# Reshaping a nanobody against a bacterial leucine-rich repeat protein

The target is a bacterial leucine-rich repeat domain-containing protein, possibly one domain of a longer chain. The site combines a helix, short strands and loops, including the C-terminal tail, and is rich in arginine. The binder is a 118-residue nanobody, numbered sequentially along the chain rather than by an antibody scheme.

Target sequence: MRLPQKNERWQELTIHQEVQDETSPGWIRLLELVDEAAADGREVFEPLTNMPPEHSIQIVTLPPSISKLKQVKRLVLYGSSLVRIPPEIGDMTSLKDFSPYTSYRLHWFPYEIRRCKNLRSSVVSTRAIYGNYKFRPPFPALPQHSTLLRPKTCSMCDREFSEAPLQRWTSRRMGSDIVPLLIHACSDECLDSIKDAPDGYVKRPHRGGPGLQQPPPLR

Starting nanobody: QVQLVETGGGLVQPGGSLKLSCAASGSSFSDYSLGWYRQAPGKQRELVATMTTVGIIKSEDSVKGRFTISRDNAKNTVYLQMNSLKPEDTAVYYCNAFIFLDPDANYWGQGTQVTVSS

Computed backbone of the complex, before any changes:
């Protein structure tokens, strides 16, 4: 089998390490909007639409307080500057529509998004996601240890971590795309319980890297 | 569990029409997103059209305006109406049913042959 990639930019590909500036006006306003949405029980949450562009560009993740949004059915994040969706999206148990289209810095999603059992509609930017079927970019190599993206609990068993988690990629179908999901597992046993990725993707959870052999894509 | 059976394929002249059907057996058909895919000889399988449970449709550019996906939940059936057929549409057409992010809920039919030839 021939190695399909010769792109030097891909040898340097890493996940975004940007830290949210929690003193920024955009972040402070976002926290207020989340609290308001939780209090009034709204079904559609569009936090960035009416925010001034100079504020919305400051927002690179969502706050853990989105876990309070139990009645939100549609999350609209069009055109965002986000680089991460936090694992607490999995606590948005009424979520039916997840719309981060044109959010070109969103390359992957937390494994916990699978907990959104009502999810039935999603539009992602295919060309932005790792391993996409159009260009087959690599998954970035995962560091041995990273505190930046670590959730408090195991993606699989939901127990709090006492040691550094095992990080792995997998792939799952979300609408018309196969999207990369980032796993944080407490043990090899939890990793072993993860089901195979779809045909056309690396089957077992993996650490990525430019040398990882990806099968020919299937959409 | 869902089992899918495609029907309606066959030989048709360029410019002609066919309607493919995919009958689903099993419970909870209305919970599934549905798709039609095709694979021509020597080529990779490609998306033709998908429809979510809420009716959102995505179609491949080469078939837009000519092919229409639809579903009838009462009959547990998904359809592909194919108009203005071209020789390039010759392929085996597969029905697909899936649930978002669920690796155990992704089912395929056996396929039905469509041949467009004069």
């Amino acid at each position: 089998m021939r190695l399909p990639q010769k792109n030097e930019r891909w040898q340097e590909l890493t996940i975004h390490q940007e830290v949210q500036d929690e003193t920024s006006p955009g972040w402070i306003r976002l926290l207020e909007l989340v609290d308001e949405a939780a209090a009034d029980g709204r079904e559609v949450f569009e936090p960035l639409t009416n925010m001034p562009p100079e504020h919305s560009i400051q927002i690179v993740t969502l706050p853990p307080s989105i876990s309070k949004l139990k009645q939100v059915k549609r999350l609209v994040l069009y055109g965002s500057s986000l680089v991460r969706i936090p694992p607490e999206i999995g606590d948005m148990t009424s979520l039916k529509d997840f719309s981060p289209y044109t959010s070109y810095r969103l390359h992957w999603f937390p494994y916990e998004i699978r907990r959104c059992k009502n999810l039935r509609s999603s539009v992602v930017s295919t060309r932005a996601i790792y391993g996409n079927y159009k260009f087959r970019p690599p998954f970035p190599a995962l560091p041995q240890h990273s505190t930046l993206l670590r959730p408090k609990t195991c993606s699989m068993c939901d127990r709090e971590f006492s040691e550094a988690p095992l990080q792995r990629w997998t792939s799952r179908r979300m609408g018309s795309d196969i999207v990369p999901l980032l796993i944080h597992a407490c043990s090899d046993e939890c990793l072993d319980s993860i089901k195979d990725a779809p045909d056309g993707y690396v089957k077992r959870p993996h650490r990525g890297g430019p040398g990882l052999q990806q099968p020919p894509p299937l959409r | 569990q869902v089992q899918l059976v495609e029907t309606g394929g066959g030989l048709v002249q360029p410019g002609g029409s066919l309607k493919l059907s995919c009958a689903a057996s099993g419970s909870s058909f209305s919970d599934y997103s549905l798709g039609w895919y095709r694979q021509a000889p020597g080529k990779q399988r490609e998306l033709v059209a998908t429809m979510t449970t809420v009716g959102i449709i995505k179609s491949e550019d080469s078939v837009k305006g000519r092919f229409t996906i639809s579903r009838d939940n009462a009959k547990n059936t998904v359809y592909l109406q194919m108009n203005s057929l071209k020789p390039e549409d010759t392929a085996v057409y597969y029905c697909n049913a899936f649930i978002f992010l669920d690796p155990d809920a992704n089912y395929w039919g056996q396929g039905t042959q469509v041949t467009v030839s004069s």

All structures and binding outcomes here are computed, and none has been tested experimentally.

At the start, the nanobody's CDR3 lies along target residues Arg172 to Gly175 and reaches Arg120 and Lys195. CDR2 meets the target's Arg120 and Ser176, while the framework touches its Arg173 and tail. Mutations are always in the nanobody.

## Round 1: isoleucine 99 to aspartate, phenylalanine 100 to tyrosine

Relative to the starting design, this CDR3 pair probably binds far worse. Ile99 grazes the target's Arg120, and Phe100 nestles among Leu119, Arg120, Ser121, Met174 and Gly175. The variant has no reliable pose. Aspartate might seem suited to a nearby arginine, but a charge can be costly where water is excluded.

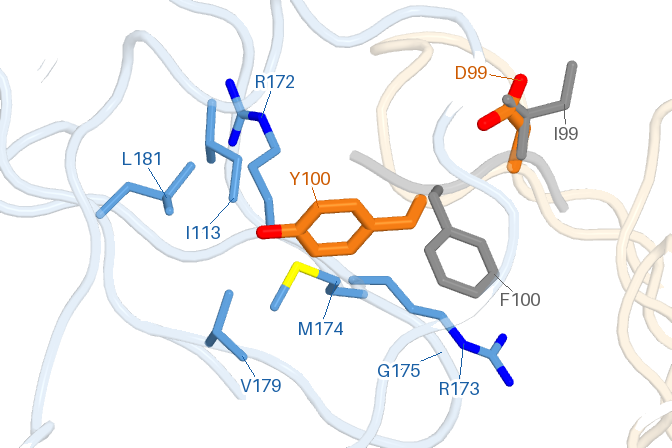
Asp99 and Tyr100 are overlaid on the earlier pose near target Arg173, Met174 and Gly175, with old side chains gray, new ones orange and target residues blue. Throughout, dashed lines are the polar contacts of just the one model drawn; only those that persist from model to model count as bonds in the text.

## Round 2: aspartate 31 to tyrosine, aspartate 104 to glycine

Predicted affinity drops sharply. Asp31 in CDR1 brushes the target's Arg120, and Asp104 in CDR3 forms a salt bridge with its Lys195. The variant cannot be placed with confidence. Removing two acids facing a basic surface is a plausible cause, though their effects cannot be separated.

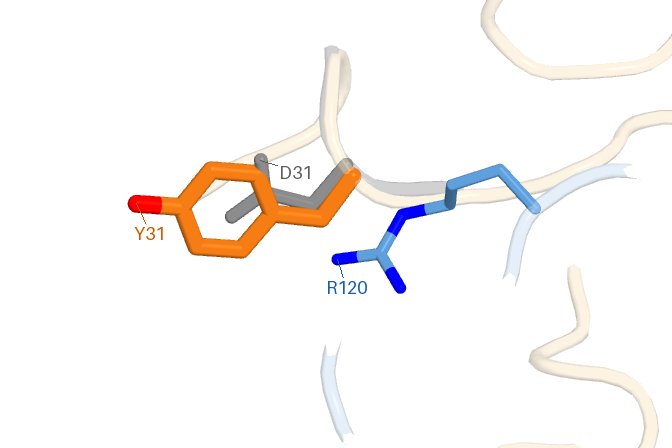
Tyr31, replacing aspartate, is overlaid on the earlier pose beside target Arg120.

## Round 3: phenylalanine 100 to tyrosine, aspartate 104 to glutamate

Modelled binding is about on par with the best design so far, which stays unchanged. Tyr100 keeps the phenylalanine's neighbours and adds a hydrogen bond to the backbone of target Arg120, while Glu104 preserves the bridge to Lys195. Tyrosine is tolerated here, which points toward Asp99 as the trouble in round 1.

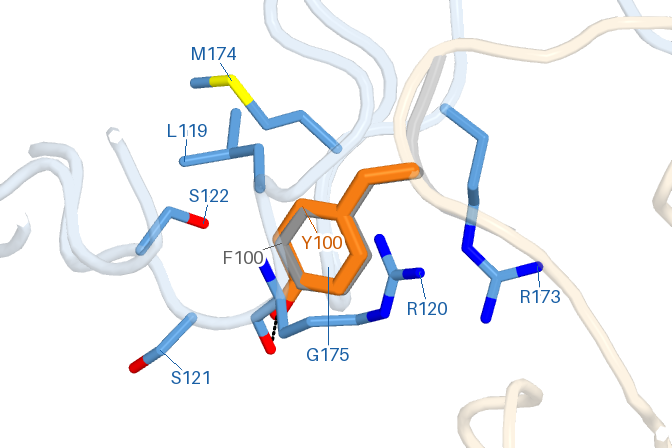
Tyr100, replacing phenylalanine, sits among target Leu119, Arg120, Ser121, Met174 and Gly175.

## Round 4: serine 28 to glycine, aspartate 31 to glutamate

These CDR1 mutations probably leave binding about the same, and are not kept. Position 28 has no steady target contact either way, and Glu31 loses the aspartate's faint touch on target Arg120. This loop appears peripheral in this model.

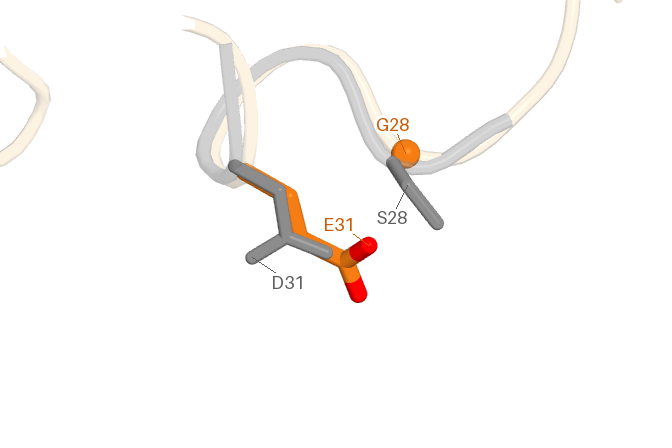
Gly28 and Glu31 replace serine and aspartate, with no target residue close enough to draw.

## Round 5: proline 103 to valine

Predicted affinity goes down. Valine rests against the target's Arg172 and Lys195 just as proline does, and the nanobody even gains contacts, from Gln44 to Leu218 and from Asp104 to Lys195. The contacts do not explain the loss. Proline restricts the backbone, so it may be holding CDR3 in shape.

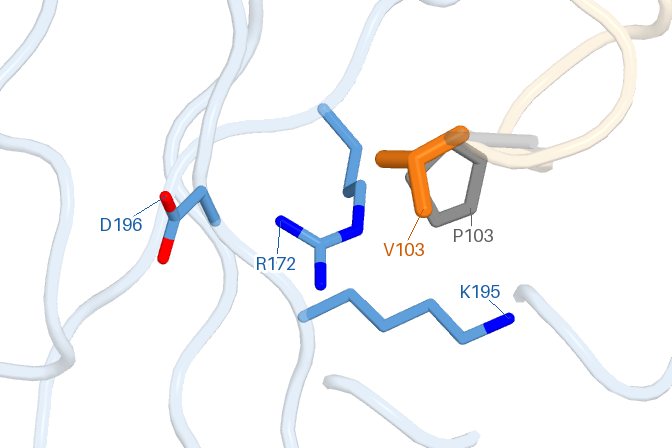
Val103, replacing proline, lies near target Arg172, Lys195 and Asp196.

## Round 6: valine 54 to serine, phenylalanine 100 to valine

Binding is expected to be much worse than that of the best design so far. Val54 in CDR2 only skims the target's Ser121, whereas the Phe100 ring spans two target segments. No dependable pose emerges. Valine probably leaves the ring's space underfilled, although Ser54 may contribute.

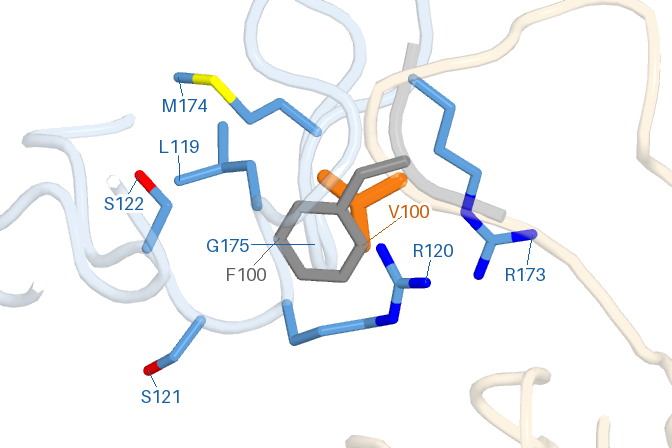
Val100, replacing phenylalanine, is overlaid on the earlier pose near target Leu119, Arg120 and Met174.

## Round 7: aspartate 31 to threonine, proline 103 to aspartate

This pair probably binds far worse. A light CDR1 contact with target Arg120 and the proline against Arg172 and Lys195 give way to an uncertain pose. Those basic neighbours might seem to invite aspartate, but losing proline's rigidity could outweigh any attraction. Thr31 may share the blame.

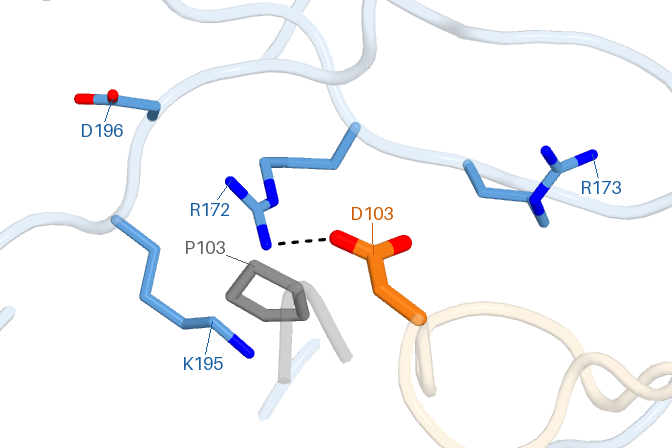
Asp103, replacing proline, is shown with target Arg172, Lys195 and Asp196.

## Round 8: threonine 53 to tryptophan, lysine 58 to tyrosine

Predicted affinity falls steeply. In CDR2, Thr53 leans on the target's Arg120, and Lys58 hydrogen bonds to Ser176 while sitting close to the like-charged Arg219. The variant finds no convincing placement. Tyrosine removes that repulsion, but two aromatic rings may be more than this edge can accommodate.

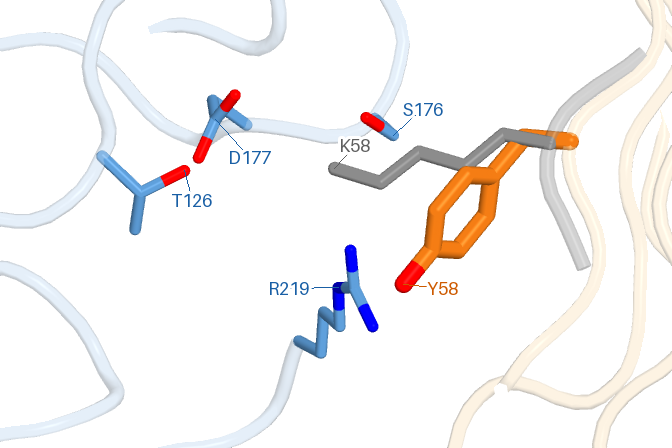
Tyr58, replacing lysine, is overlaid on the earlier pose near target Ser176, Asp177 and Arg219.

## Round 9: proline 103 to isoleucine

Modelled binding is far worse than that of the best design so far. Proline's contacts with target Arg172 and Lys195 are replaced by no trustworthy pose at all. Like valine, isoleucine is hydrophobic and branched but cannot lock the backbone, and its extra bulk may add crowding.

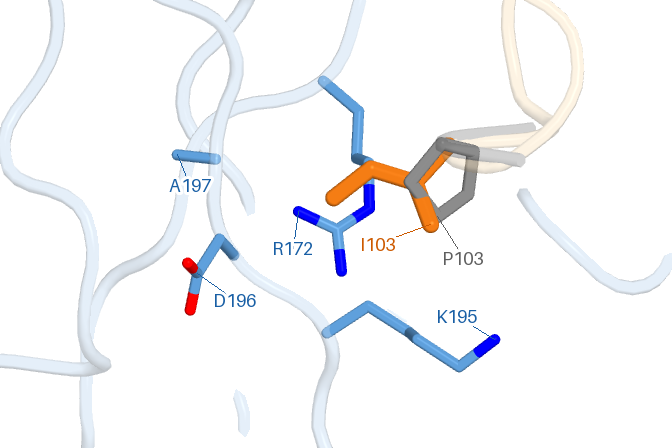
Ile103, replacing proline, is overlaid on the earlier pose near target Arg172 and Lys195.

## Round 10: isoleucine 56 to leucine, asparagine 96 to methionine

These mutations probably weaken binding greatly. Ile56 in CDR2 hardly reaches the target's Ser121, while Asn96 at the base of CDR3 hydrogen bonds to Arg173. The variant's position is unresolved. Methionine is a poor substitute for an amide oxygen facing arginine, though the leucine could also matter.

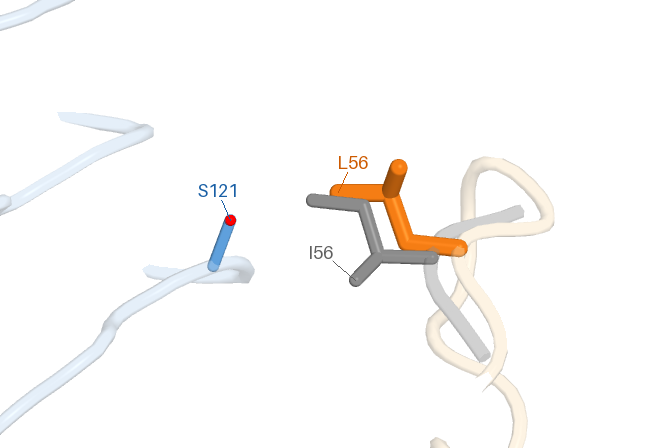
Leu56, replacing isoleucine, is overlaid on the earlier pose beside target Ser121.

## Round 11: aspartate 31 to glutamate, threonine 50 to isoleucine

Predicted affinity goes up, and this becomes the best design so far. Thr50 in CDR2 only grazes target Arg173 and Ser176, but the larger isoleucine settles against Ser176. Glu31 now makes a hydrogen bond involving backbone with Arg120. The nanobody's Gln44 and Asp104 also come to rest against Leu218 and Lys195. Since Glu31 brought no predicted gain in round 4, better filling by Ile50 is the likelier cause, but it is never tested alone.

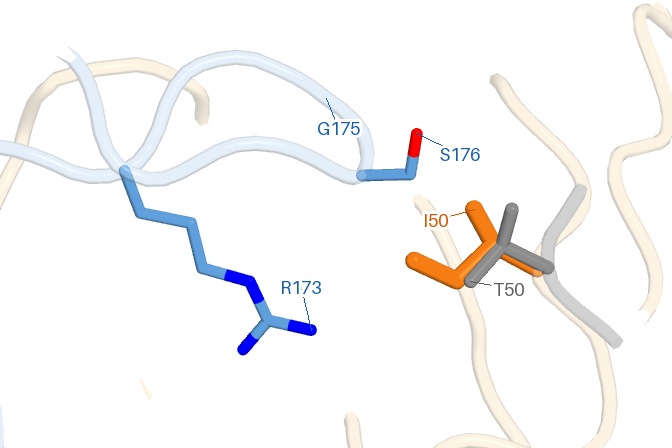
Ile50, replacing threonine, lies near target Arg173, Gly175 and Ser176.

## Round 12: threonine 53 to serine, proline 103 to aspartate

Binding is predicted to be far worse than that of the new best design so far. Thr53 lies against the target's Arg120 and Pro103 against Arg172 and Lys195, but the variant has no credible pose. Serine only trims a methyl group, so the earlier results make the lost proline the stronger suspect.

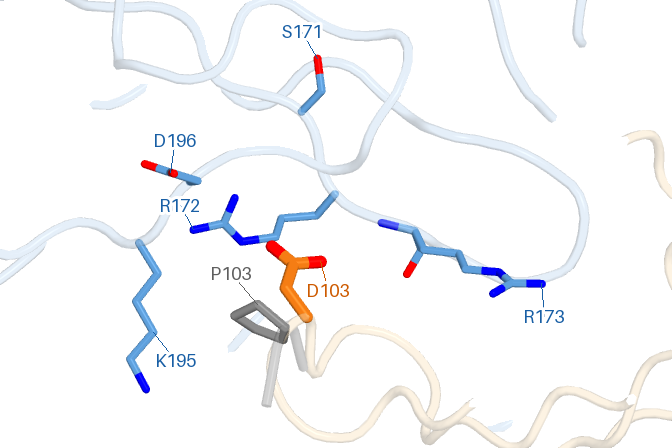
Asp103, replacing proline, is overlaid on the earlier pose near target Arg172, Arg173 and Lys195.

## Round 13: threonine 52 to arginine, asparagine 96 to lysine

This variant probably binds far worse. Thr52 in CDR2 just reaches the target's Arg120, and Asn96 hydrogen bonds to Arg173. Both mutations put positive charge beside an arginine, so repulsion is a reasonable explanation for the absence of a settled pose.

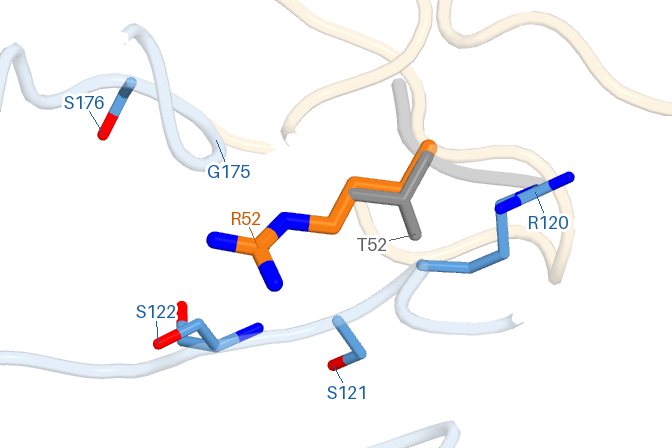
Arg52, replacing threonine, is overlaid on the earlier pose near target Arg120, Ser121 and Ser176.

## Round 14: lysine 58 to asparagine

Predicted affinity rises, and the mutation is carried forward. By now Lys58 merely rests against the target's Ser176. Asparagine keeps that contact and restores a hydrogen bond, although the nanobody's Asp104 loses its close packing with Lys195. A neutral amide plausibly suits this spot because it can hydrogen bond without bringing positive charge toward target Arg219.

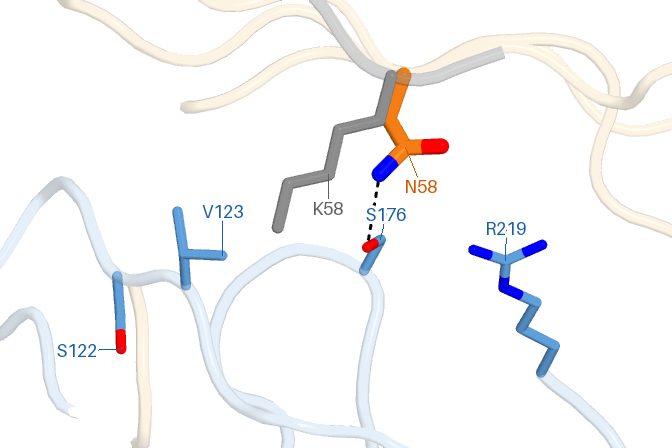
Asn58, replacing lysine, is shown with target Ser122, Ser176 and Arg219.

## Round 15: isoleucine 56 to leucine, asparagine 58 to serine

Modelled binding is much worse than that of the best design so far, and the pose shifts. Ser58 has no steady contact, forfeiting the hydrogen bond to target Ser176. Position 56 leaves Ser121 for the target's Ile57 and Arg105. Serine may be too short, but Leu56 also featured in round 10, so either could be responsible.

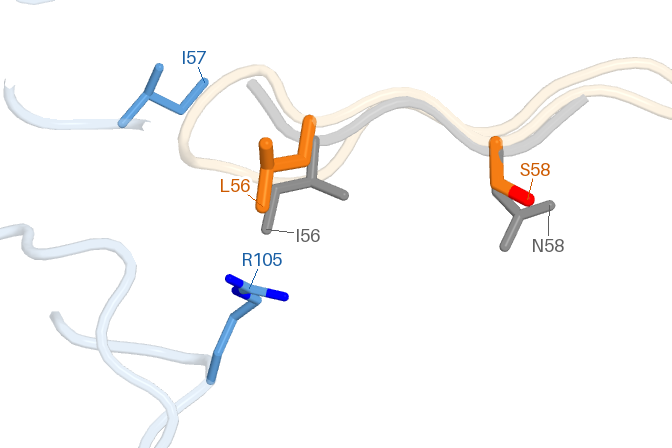
Leu56 and Ser58 are shown near target Ile57 and Arg105, with the old binder overlaid on the new pose.

## Round 16: asparagine 96 to serine, phenylalanine 98 to leucine

This CDR3 pair probably binds far worse. Asn96 hydrogen bonds to the target's Arg173, and Phe98 lies against Arg173 and Gly175. The smaller replacements yield no reliable complex, perhaps because the arginine loses both a polar partner and an aromatic face.

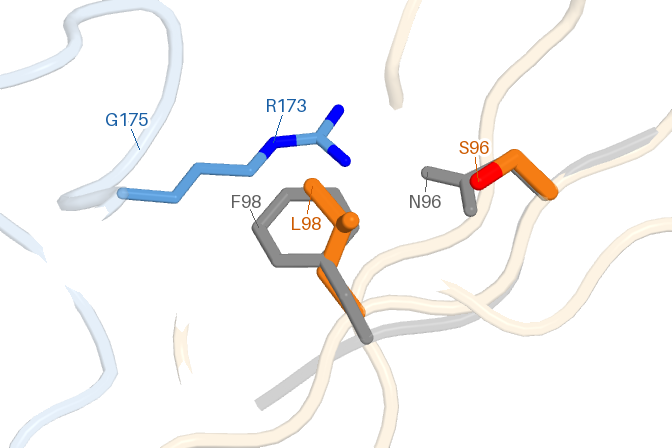
Ser96 and Leu98, replacing asparagine and phenylalanine, are overlaid on the earlier pose near target Arg173 and Gly175.

## Round 17: threonine 53 to serine, valine 54 to threonine

Predicted affinity goes up, and both CDR2 mutations are kept. Position 53 now only brushes the target's Arg120, with either side chain. Thr54 lies against Arg120 and Ser121, where valine scarcely reached Ser121, and the nanobody's Ile99 also closes on Arg120. Threonine keeps valine's shape while adding a hydroxyl, which may suit this polar patch, though neither mutation is isolated.

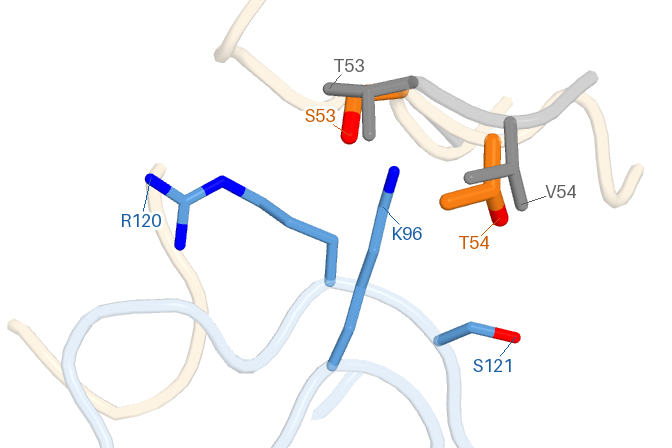
Ser53 and Thr54, replacing threonine and valine, are shown with target Lys96, Arg120 and Ser121.

## The resulting design

The round 17 design is the best overall, with a confidently modelled interface and far better predicted binding than the start. It carries Glu31, Ile50, Ser53, Thr54 and Asn58, with the CDR3 sequence unchanged. In its model, Glu31 forms a salt bridge with target Arg120, and Asn58 hydrogen bonds to both Ser176 and Arg219.

Final nanobody: QVQLVETGGGLVQPGGSLKLSCAASGSSFSEYSLGWYRQAPGKQRELVAIMTSTGIINSEDSVKGRFTISRDNAKNTVYLQMNSLKPEDTAVYYCNAFIFLDPDANYWGQGTQVTVSS

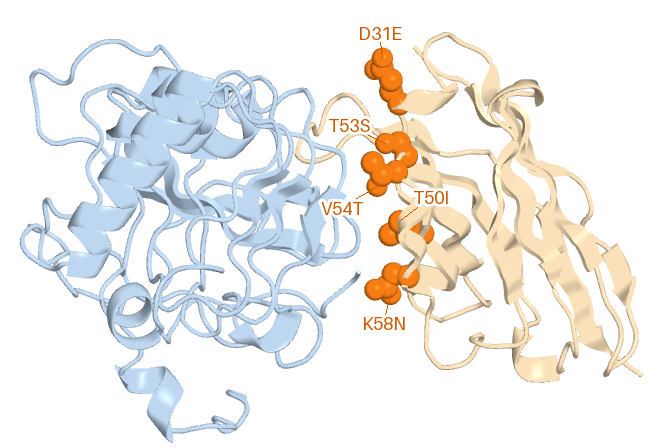
The final complex shows the target in pale blue, the nanobody in pale orange and side chains that differ from the start as orange spheres.

## What this target wants

The predictions favor a conserved CDR3, with an aromatic ring at 100, proline at 103 and an acid at 104 facing target Lys195. They also favor keeping Asn96 and Phe98 against target Arg173, and Ile99 by Arg120, though these were only changed in pairs. Nanobody Leu101, which pairs backbone to backbone with Arg173, and framework residues Tyr37, Arg45, Leu47 and Glu60 also carry the modelled interface but were never varied.

Around that core, the predictions favor modest adjustments: an amide at 58 and, less certainly, isoleucine at 50, small hydroxyl side chains at 53 and 54, and an acid at 31. They argue against replacing Pro103 and, from paired mutations, against shrinking the CDR3 aromatics, crowding CDR2 with large rings, putting aspartate at 99 or leucine at 56, and pointing positive charge at the target's arginines.